The target is a Knr4/Smi1-like domain-containing protein from unclassified Spirochaetota.

Target sequence: MGNTYKALKKSFGKYAVPDMLKELCDYWDNNPYYFAGSIEIQADEEHIAHDWFGDIEEGYSKVLPFGIDGAGSLIGFWLYEDGMTPDNAPVIFLSSEGVGSTVIADNLADYLVMLTANRDYVPFDGEFLEYEEEQRGESGEYRAWLKSKFGLDPVDDPEPLWEKGKSRHPDFEEWAESL

Starting nanobody sequence: QVQLQESGGGLVQAGGSLRLSCAASGNISSFYIIGWYRQAPGKERELVASIYWNGLTKYADSVKGRFTISRDNAKNTVYLQMNSLKPEDTAVYYCAARRMVTGILARREPDEYDYWGQGTQVTVSS

This is the structural model for those sequences.
Amino acid sequence: MGNTYKALKKSFGKYAVPDMLKELCDYWDNNPYYFAGSIEIQADEEHIAHDWFGDIEEGYSKVLPFGIDGAGSLIGFWLYEDGMTPDNAPVIFLSSEGVGSTVIADNLADYLVMLTANRDYVPFDGEFLEYEEEQRGESGEYRAWLKSKFGLDPVDDPEPLWEKGKSRHPDFEEWAESL
Amino acid sequence: QVQLQESGGGLVQAGGSLRLSCAASGNISSFYIIGWYRQAPGKERELVASIYWNGLTKYADSVKGRFTISRDNAKNTVYLQMNSLKPEDTAVYYCAARRMVTGILARREPDEYDYWGQGTQVTVSS
């Protein structure tokens, strides 16, 4: 059995892994195919976030990655103020492409709902694009799991959740560039 | 070193169809994005269509519903099917690709492509 939760718990250090993320790890371990947005649930054991920030501690110390996509972009919590924890932090998308990094969702629950859509964020264009086919296999299984576990309903349009996240938090790229 | 070679251009009457091919000498599944650009005489180069590593596609408004981009990873080839061609589609068509990068912050320009083909002429007569 995979042990994604164990790796995240270790990499999160003093921060507790949110219960919702623990349940997602268990789901991922039992469903090791891409289920949404070509994302893998994964601890940053190779320290890709350090590389993203050019080893600037004031940058990478504020990010707790929990996922990666097939192009090398990271998904994580952004703890941009003292006292923040993963339970109250926004989710960010750290683009591998040098553009389009963003607060992707206001919180983890919104991010998981966003993943139910047949659309995915493309940093190069700064927008969500629709898949021409269901690349994630049967998305109904993920949607049913999310509803059963957390009472969260799927969405067709992820953009309102993205705009909500951006409106409630500082601009990530401006912050990263200020370092 | 990857090379991109376009083919399939030519002269066609308005309303006709052409299929362009972009053959890569390397593994196209390692590209972040592959796209088709075109440049008519006296005009700036413009995006026509692009396909991302995960299969997402984007089209210029002027070609939506008429052009289709696709790829065949086994053949390392990307296609542009052009239907209902208009004289305004006359241009040199270029294939371009951007490699996936990882590690240190990717401080590349948004429009920076690693590889460009030599171009293939498409001429649509009225």

All structures and binding outcomes here are computed predictions, not laboratory measurements.

## Candidate 1: W53M

Incorporating W53M is predicted to reduce affinity sharply. In the starting design, Trp53 of CDR2 lies against the target's Ser38, Asp69, Gly70 and Ala71. With methionine, the binder cannot be placed reliably, which suggests that this patch needs a broad, rigid ring. The starting design remains the running best.

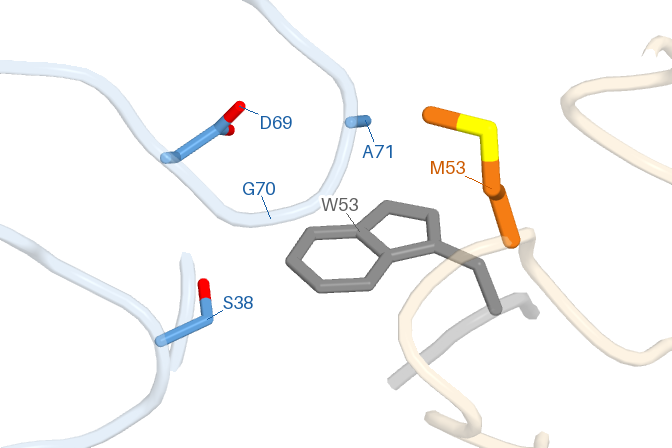
W53M beside target Ser38, Asp69, Gly70 and Ala71, with the old side chain gray, the new one orange and the target's residues blue. These views use one predicted model apiece and draw its polar contacts as dashes; the discussion ignores those that don't recur across predictions.

## Candidate 2: G103H

After G103H, the binder is expected to hold the target about as tightly as the running best does. This CDR3 position trades a glancing contact with target Trp52 for one with Asp51. Nearby, binder Ile104 gains target Ser96 while binder Met100 loses target Ala71. The edit is not kept.

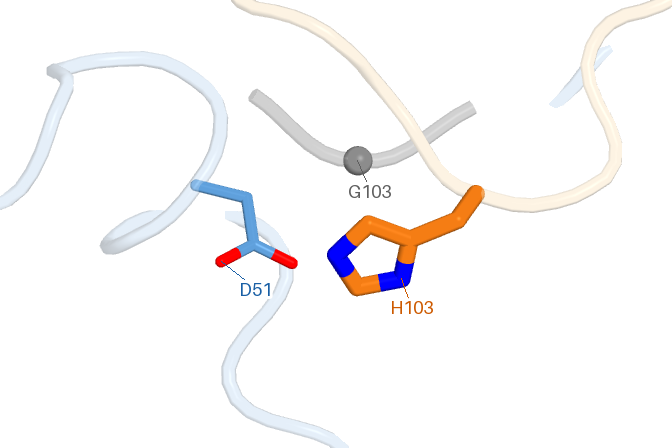
G103H beside target Asp51.

## Candidate 3: I104Y

The I104Y variant is predicted to bind better. Ile104 in CDR3 only grazes target Trp52, whereas tyrosine rests against target Phe53 and Gly54. Its longer, flat side chain probably reaches a surface at the helix end that isoleucine misses. This becomes the running best.

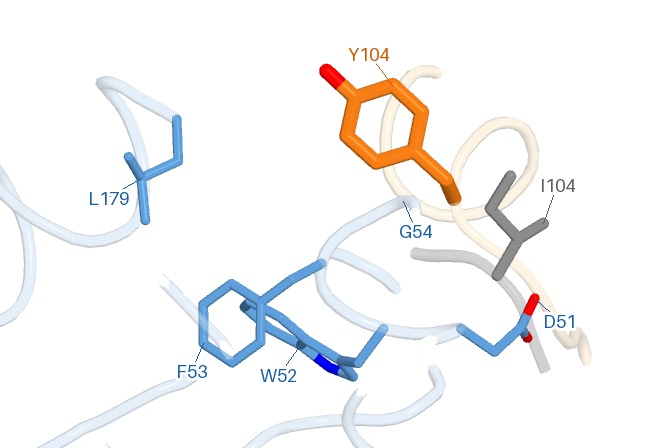
I104Y with target Asp51, Trp52, Phe53, Gly54 and Leu179.

## Candidate 4: I33R

Against the target, the modelled I33R variant performs on par with the running best. Either side chain at this CDR1 position meets target Phe124, and binder Tyr104 adds a contact with target Asp51. The edit is not kept.

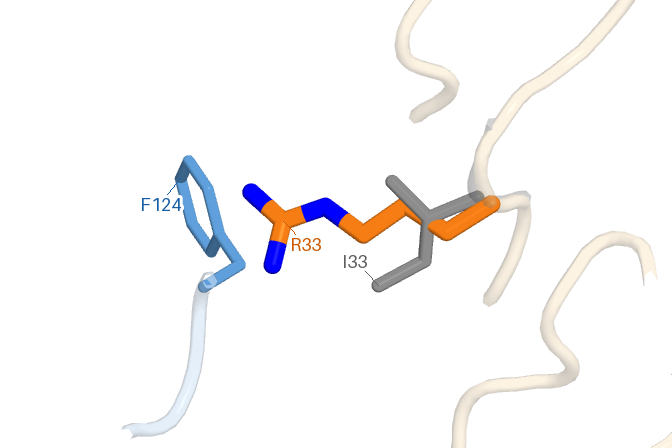
I33R beside target Phe124.

## Candidate 5: K58Y

Incorporating K58Y is expected to weaken binding greatly. Lys58 in CDR2 forms salt bridges with target Asp125 and Glu127, and the variant has no dependable binding pose. Tyrosine cannot balance those acids, a likely cause of the loss.

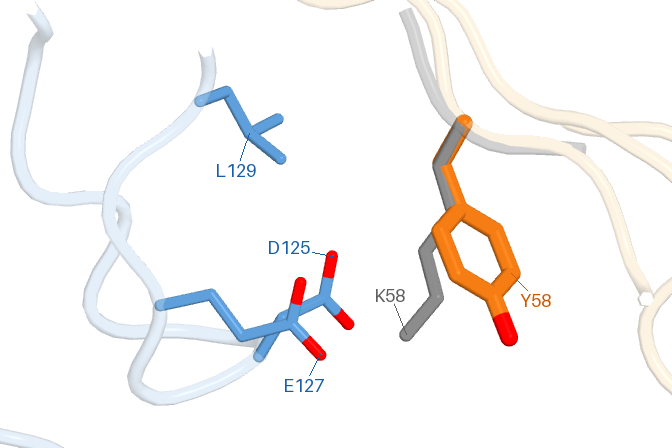
K58Y with target Asp125, Glu127 and Leu129.

## Candidate 6: Y52K

After Y52K, the predicted hold is far looser than that of the running best. Tyr52 in CDR2 sits against target Val122, Phe124 and Leu129 and hydrogen-bonds to Asp125. No convincing complex emerges with lysine, which presumably suits this hydrophobic patch poorly despite the nearby acid.

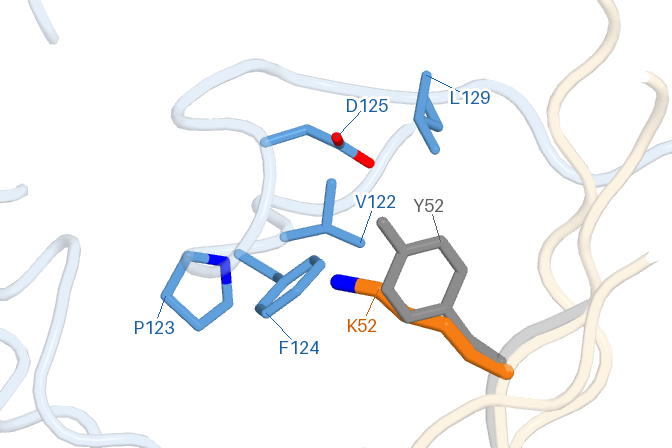
Y52K laid onto the earlier design's pose, with target Val122, Phe124, Asp125 and Leu129.

## Candidate 7: D114Y

The D114Y variant is computed to bind about equally well. Asp114 in CDR3 has no lasting contact, while tyrosine reaches target Phe124. Several binder residues already touch that ring, so another may add little. The edit is dropped.

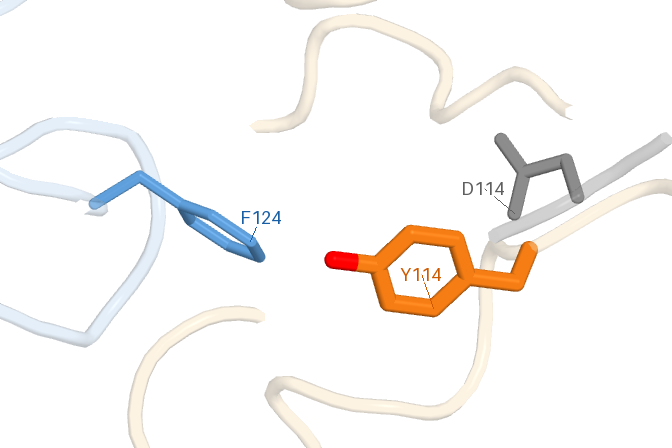
D114Y beside target Phe124.

## Candidate 8: K58L, Y59F, R107Y, D111S

This variant is predicted to perform far worse than the running best, and its placement is uncertain. K58L removes the charge that pairs with target Asp125 and Glu127. In CDR3, R107Y replaces an arginine that hydrogen-bonds to the backbone of target Trp52. Binder Tyr59 and Asp111 make only marginal contacts beforehand. Losing Lys58 is a plausible cause, given K58Y, but is not isolated here.

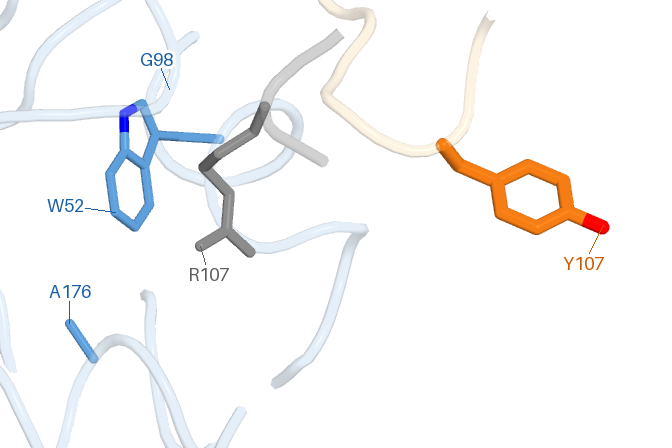
R107Y laid onto the earlier design's pose, with target Trp52, Gly98 and Ala176.

## Candidate 9: R98F

Incorporating R98F is predicted to reduce affinity. Arg98 in CDR3 holds target Glu97 through a salt bridge and a hydrogen bond to its backbone, and also leans on Phe124. Phenylalanine touches both residues but makes neither polar bond. The cost probably comes from losing those bonds with nothing to replace them.

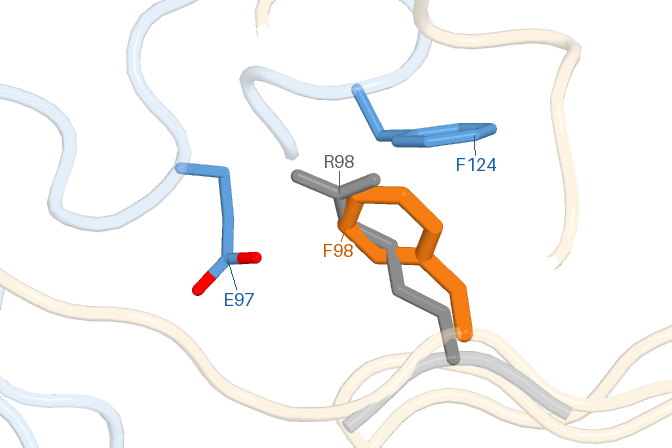
R98F with target Glu97 and Phe124.

## Candidate 10: N54T

After N54T, the computed hold is about as tight as that of the running best. Asn54 in CDR2 hydrogen-bonds to target Tyr131, while threonine simply rests against it. The exchange appears even and is not carried forward.

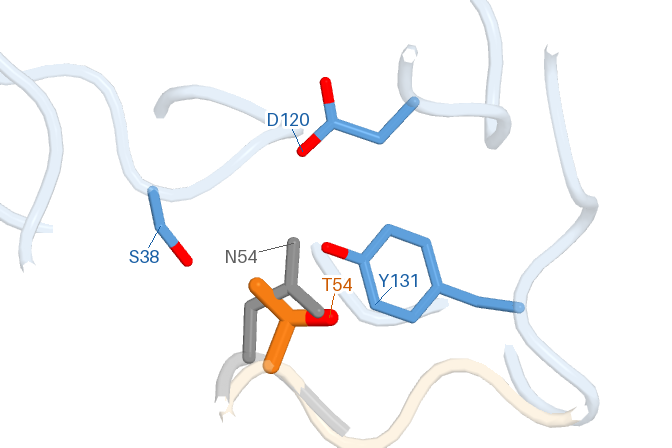
N54T with target Ser38, Asp120 and Tyr131.

## Candidate 11: L56V, K58R, Y59T, Y113W

This variant is expected to bind far worse, with no trustworthy pose. In CDR2, valine shortens Leu56, which spans target Asp120, Leu129, Glu130 and Tyr131, while Y59T alters a peripheral contact. K58R keeps the charge but changes its shape and reach. In CDR3, Y113W enlarges a ring next to target Phe124. The fit may be sensitive to size, though no single edit can be blamed.

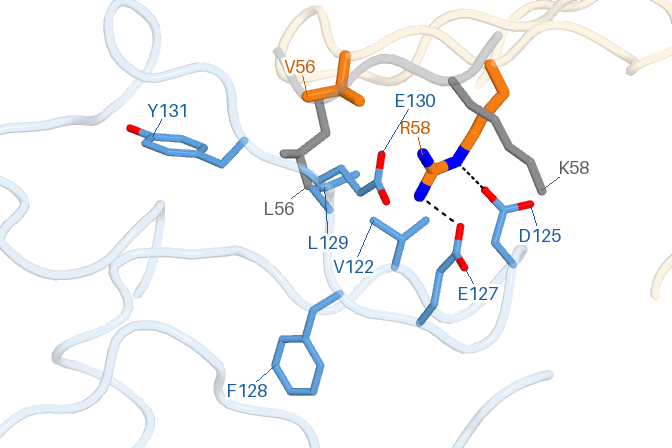
L56V and K58R with target Asp125, Glu127, Leu129, Glu130 and Tyr131.

## Candidate 12: S30D, G55D, Y104I, L105R

Against the target, this variant's predicted performance matches the running best. Binder positions 30 and 55 stay free of stable contacts. Y104I gives up target Phe53 and Gly54, and binder Arg107 lets go of target Trp52, but the new Arg105 settles against that tryptophan. This may offset the losses. None of the edits is kept.

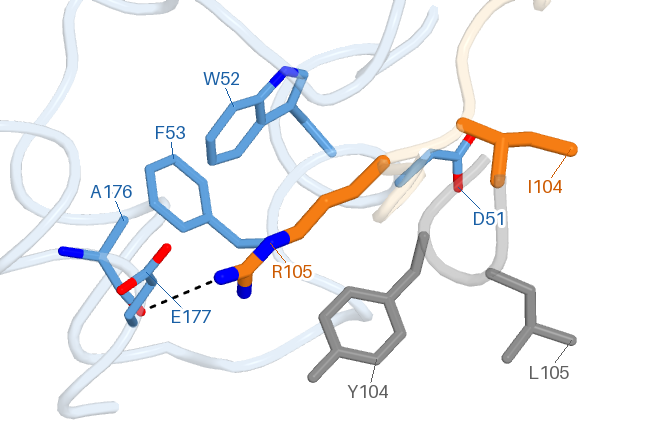
Y104I and L105R near target Asp51, Trp52 and Phe53, with the old binder laid onto the new pose.

## Candidate 13: Y59F, R98A, T102S, D111Y

Incorporating these edits is expected to leave affinity about unchanged. Binder Ala98 loses the polar bonds to target Glu97, but binder Arg108 now hydrogen-bonds to that residue's backbone. The new Tyr111 meets target Phe124 and hydrogen-bonds to Asp125, while binder positions 59 and 102 stay peripheral. These replacement bonds may explain why losing Arg98 costs less than in R98F. The running best stands.

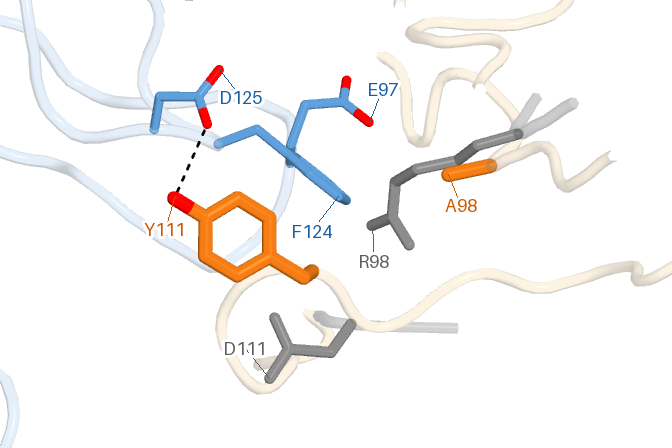
R98A and D111Y with target Glu97, Phe124 and Asp125.

## Candidate 14: Y32W, T57E, Y104I, Y113R

After these edits, the binder is predicted to hold far more loosely, and its position is unresolved. Y32W enlarges a CDR1 ring lying against target Ala71, Glu97 and Pro123. T57E puts an acid where threonine hydrogen-bonds to target Glu132, inviting repulsion. Y104I and Y113R remove rings that meet target Phe53 and Phe124, respectively. Their separate effects are unknown.

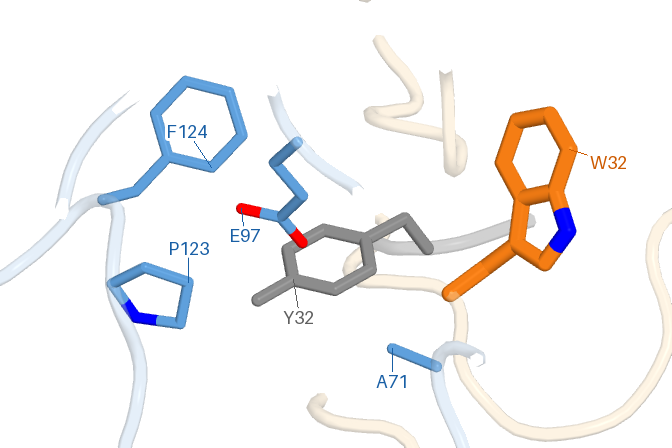
Y32W with target Ala71, Glu97, Pro123 and Phe124.

## Candidate 15: Y32F, Y52R, N54D, G103E

This variant is computed to bind far worse and lacks a reliable pose. Y52R, like Y52K, brings charge to a hydrophobic patch. N54D and G103E add acids to an already acidic interface, at positions that hydrogen-bond to target Tyr131 and Asp51, respectively. Y32F removes a hydroxyl. Any of these could contribute.

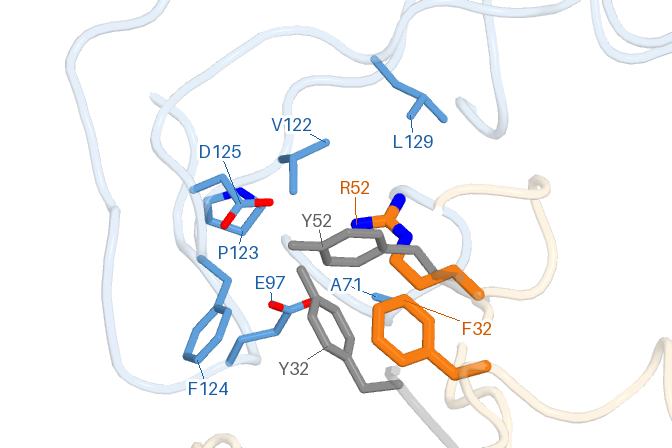
Y32F and Y52R with target Ala71, Glu97, Val122, Phe124 and Asp125.

## Candidate 16: Y32F, Y52F, R99K, R107N

Against the target, the modelled variant performs far worse than the running best. Both phenylalanines preserve the ring contacts, but binder Phe52 cannot hydrogen-bond to target Asp125. R107N loses target Trp52, and R99K loses a faint touch on Glu97. Binder Lys58 and Tyr104 also shed packing against target Asp125 and Gly54. Keeping the rings seems insufficient when polar bonds go, though the edits are not separated.

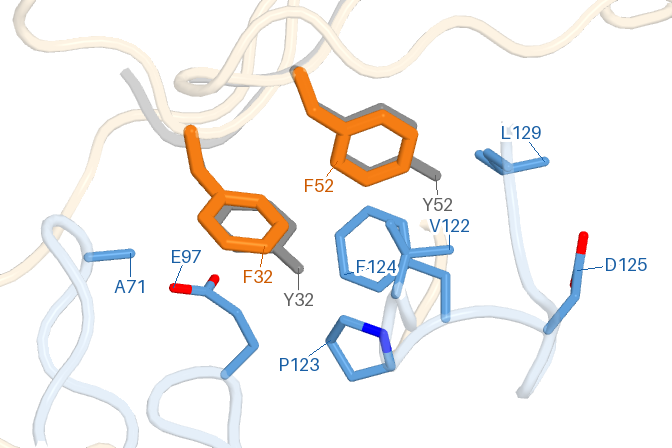
Y32F and Y52F with target Ala71, Glu97, Val122, Phe124 and Asp125.

## Candidate 17: I33R, W53Y, T57K, T102G

Incorporating these edits is predicted to boost affinity. Binder Tyr53 keeps a ring over target Gly70 and Ala71 and adds hydrogen bonds to Ser38 and Asp69. T57K turns the hydrogen bond with target Glu132 into a salt bridge. Binder Arg33 still meets target Phe124, binder Gly102 is marginal, and binder Tyr52 loses target Leu129.

Since I33R alone is neutral, the new CDR2 polar bonds are a plausible source of the gain, but neither CDR2 edit is tested alone. All four edits enter the running best.

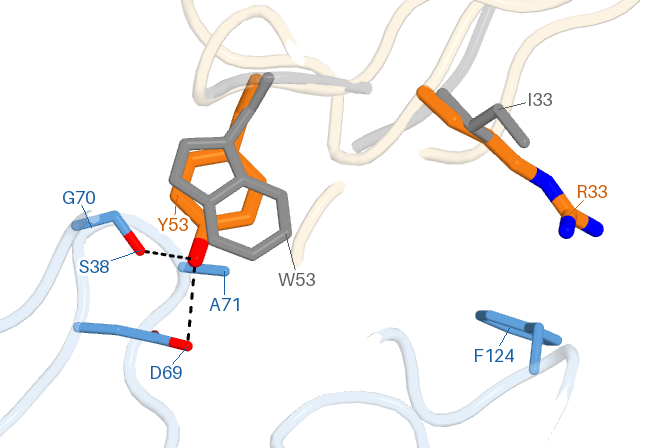
W53Y and I33R with target Ser38, Asp69, Gly70, Ala71 and Phe124.

## Candidate 18: R33I, L56I, V101Y, R107M

After these edits, the expected hold is far looser than that of the running best. L56I loses target Asp120 and Glu130, R33I loses Phe124, and R107M trades Trp52, Gly98 and a hydrogen bond to the Ala176 backbone for Val99. Binder Tyr53, Lys58 and Tyr104 also lose contacts. The new Tyr101 gains target Glu97 and Gly98, apparently too little to offset such widespread losses.

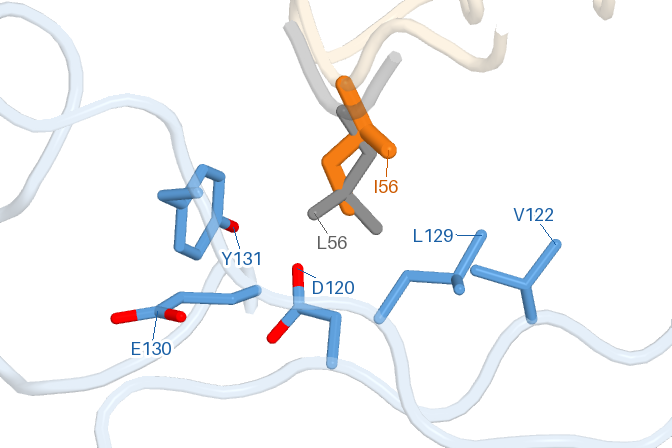
L56I with target Asp120, Val122, Leu129, Glu130 and Tyr131.

## The overall best design

Candidate 17 is best overall, carrying I33R, W53Y, T57K, T102G and I104Y. It is predicted to bind better than the starting design, and confidence in its modelled interface is moderate.

Final sequence: QVQLQESGGGLVQAGGSLRLSCAASGNISSFYRIGWYRQAPGKERELVASIYYNGLKKYADSVKGRFTISRDNAKNTVYLQMNSLKPEDTAVYYCAARRMVGGYLARREPDEYDYWGQGTQVTVSS

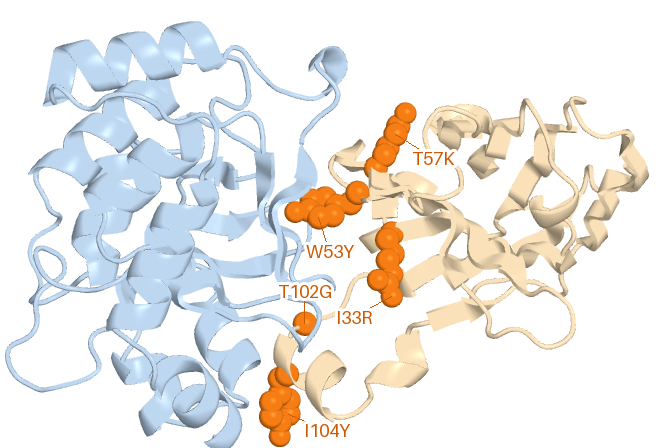
The final complex, with the target pale blue, the binder pale orange and side chains that differ from the start as orange spheres.

## What this target wants

The predictions favor a CDR2 that combines aromatic rings with polar bonds. Binder Tyr52 covers the patch at target Val122 while bonding to Asp125. Binder position 53 needs a ring over target Gly70 and Ala71, with tyrosine adding hydrogen bonds. Lysines at binder positions 57 and 58 suit the target's acids, and binder Leu56 fits the stretch from target Leu129 to Tyr131.

In CDR3, they favor Tyr104 and Arg107 around target Trp52, and Arg98 or another polar partner for target Glu97. I104Y is the only edit predicted to help on its own. Binder positions 33, 54, 103 and 114 tolerate the single edits tried, without gain.

They argue against methionine at binder position 53, charge at 52, replacing Lys58, and trading salt bridges for packing alone. With less certainty, because the evidence comes from combined edits, they also disfavor beta-branched residues at binder position 56 and new acids facing the target's acidic surface.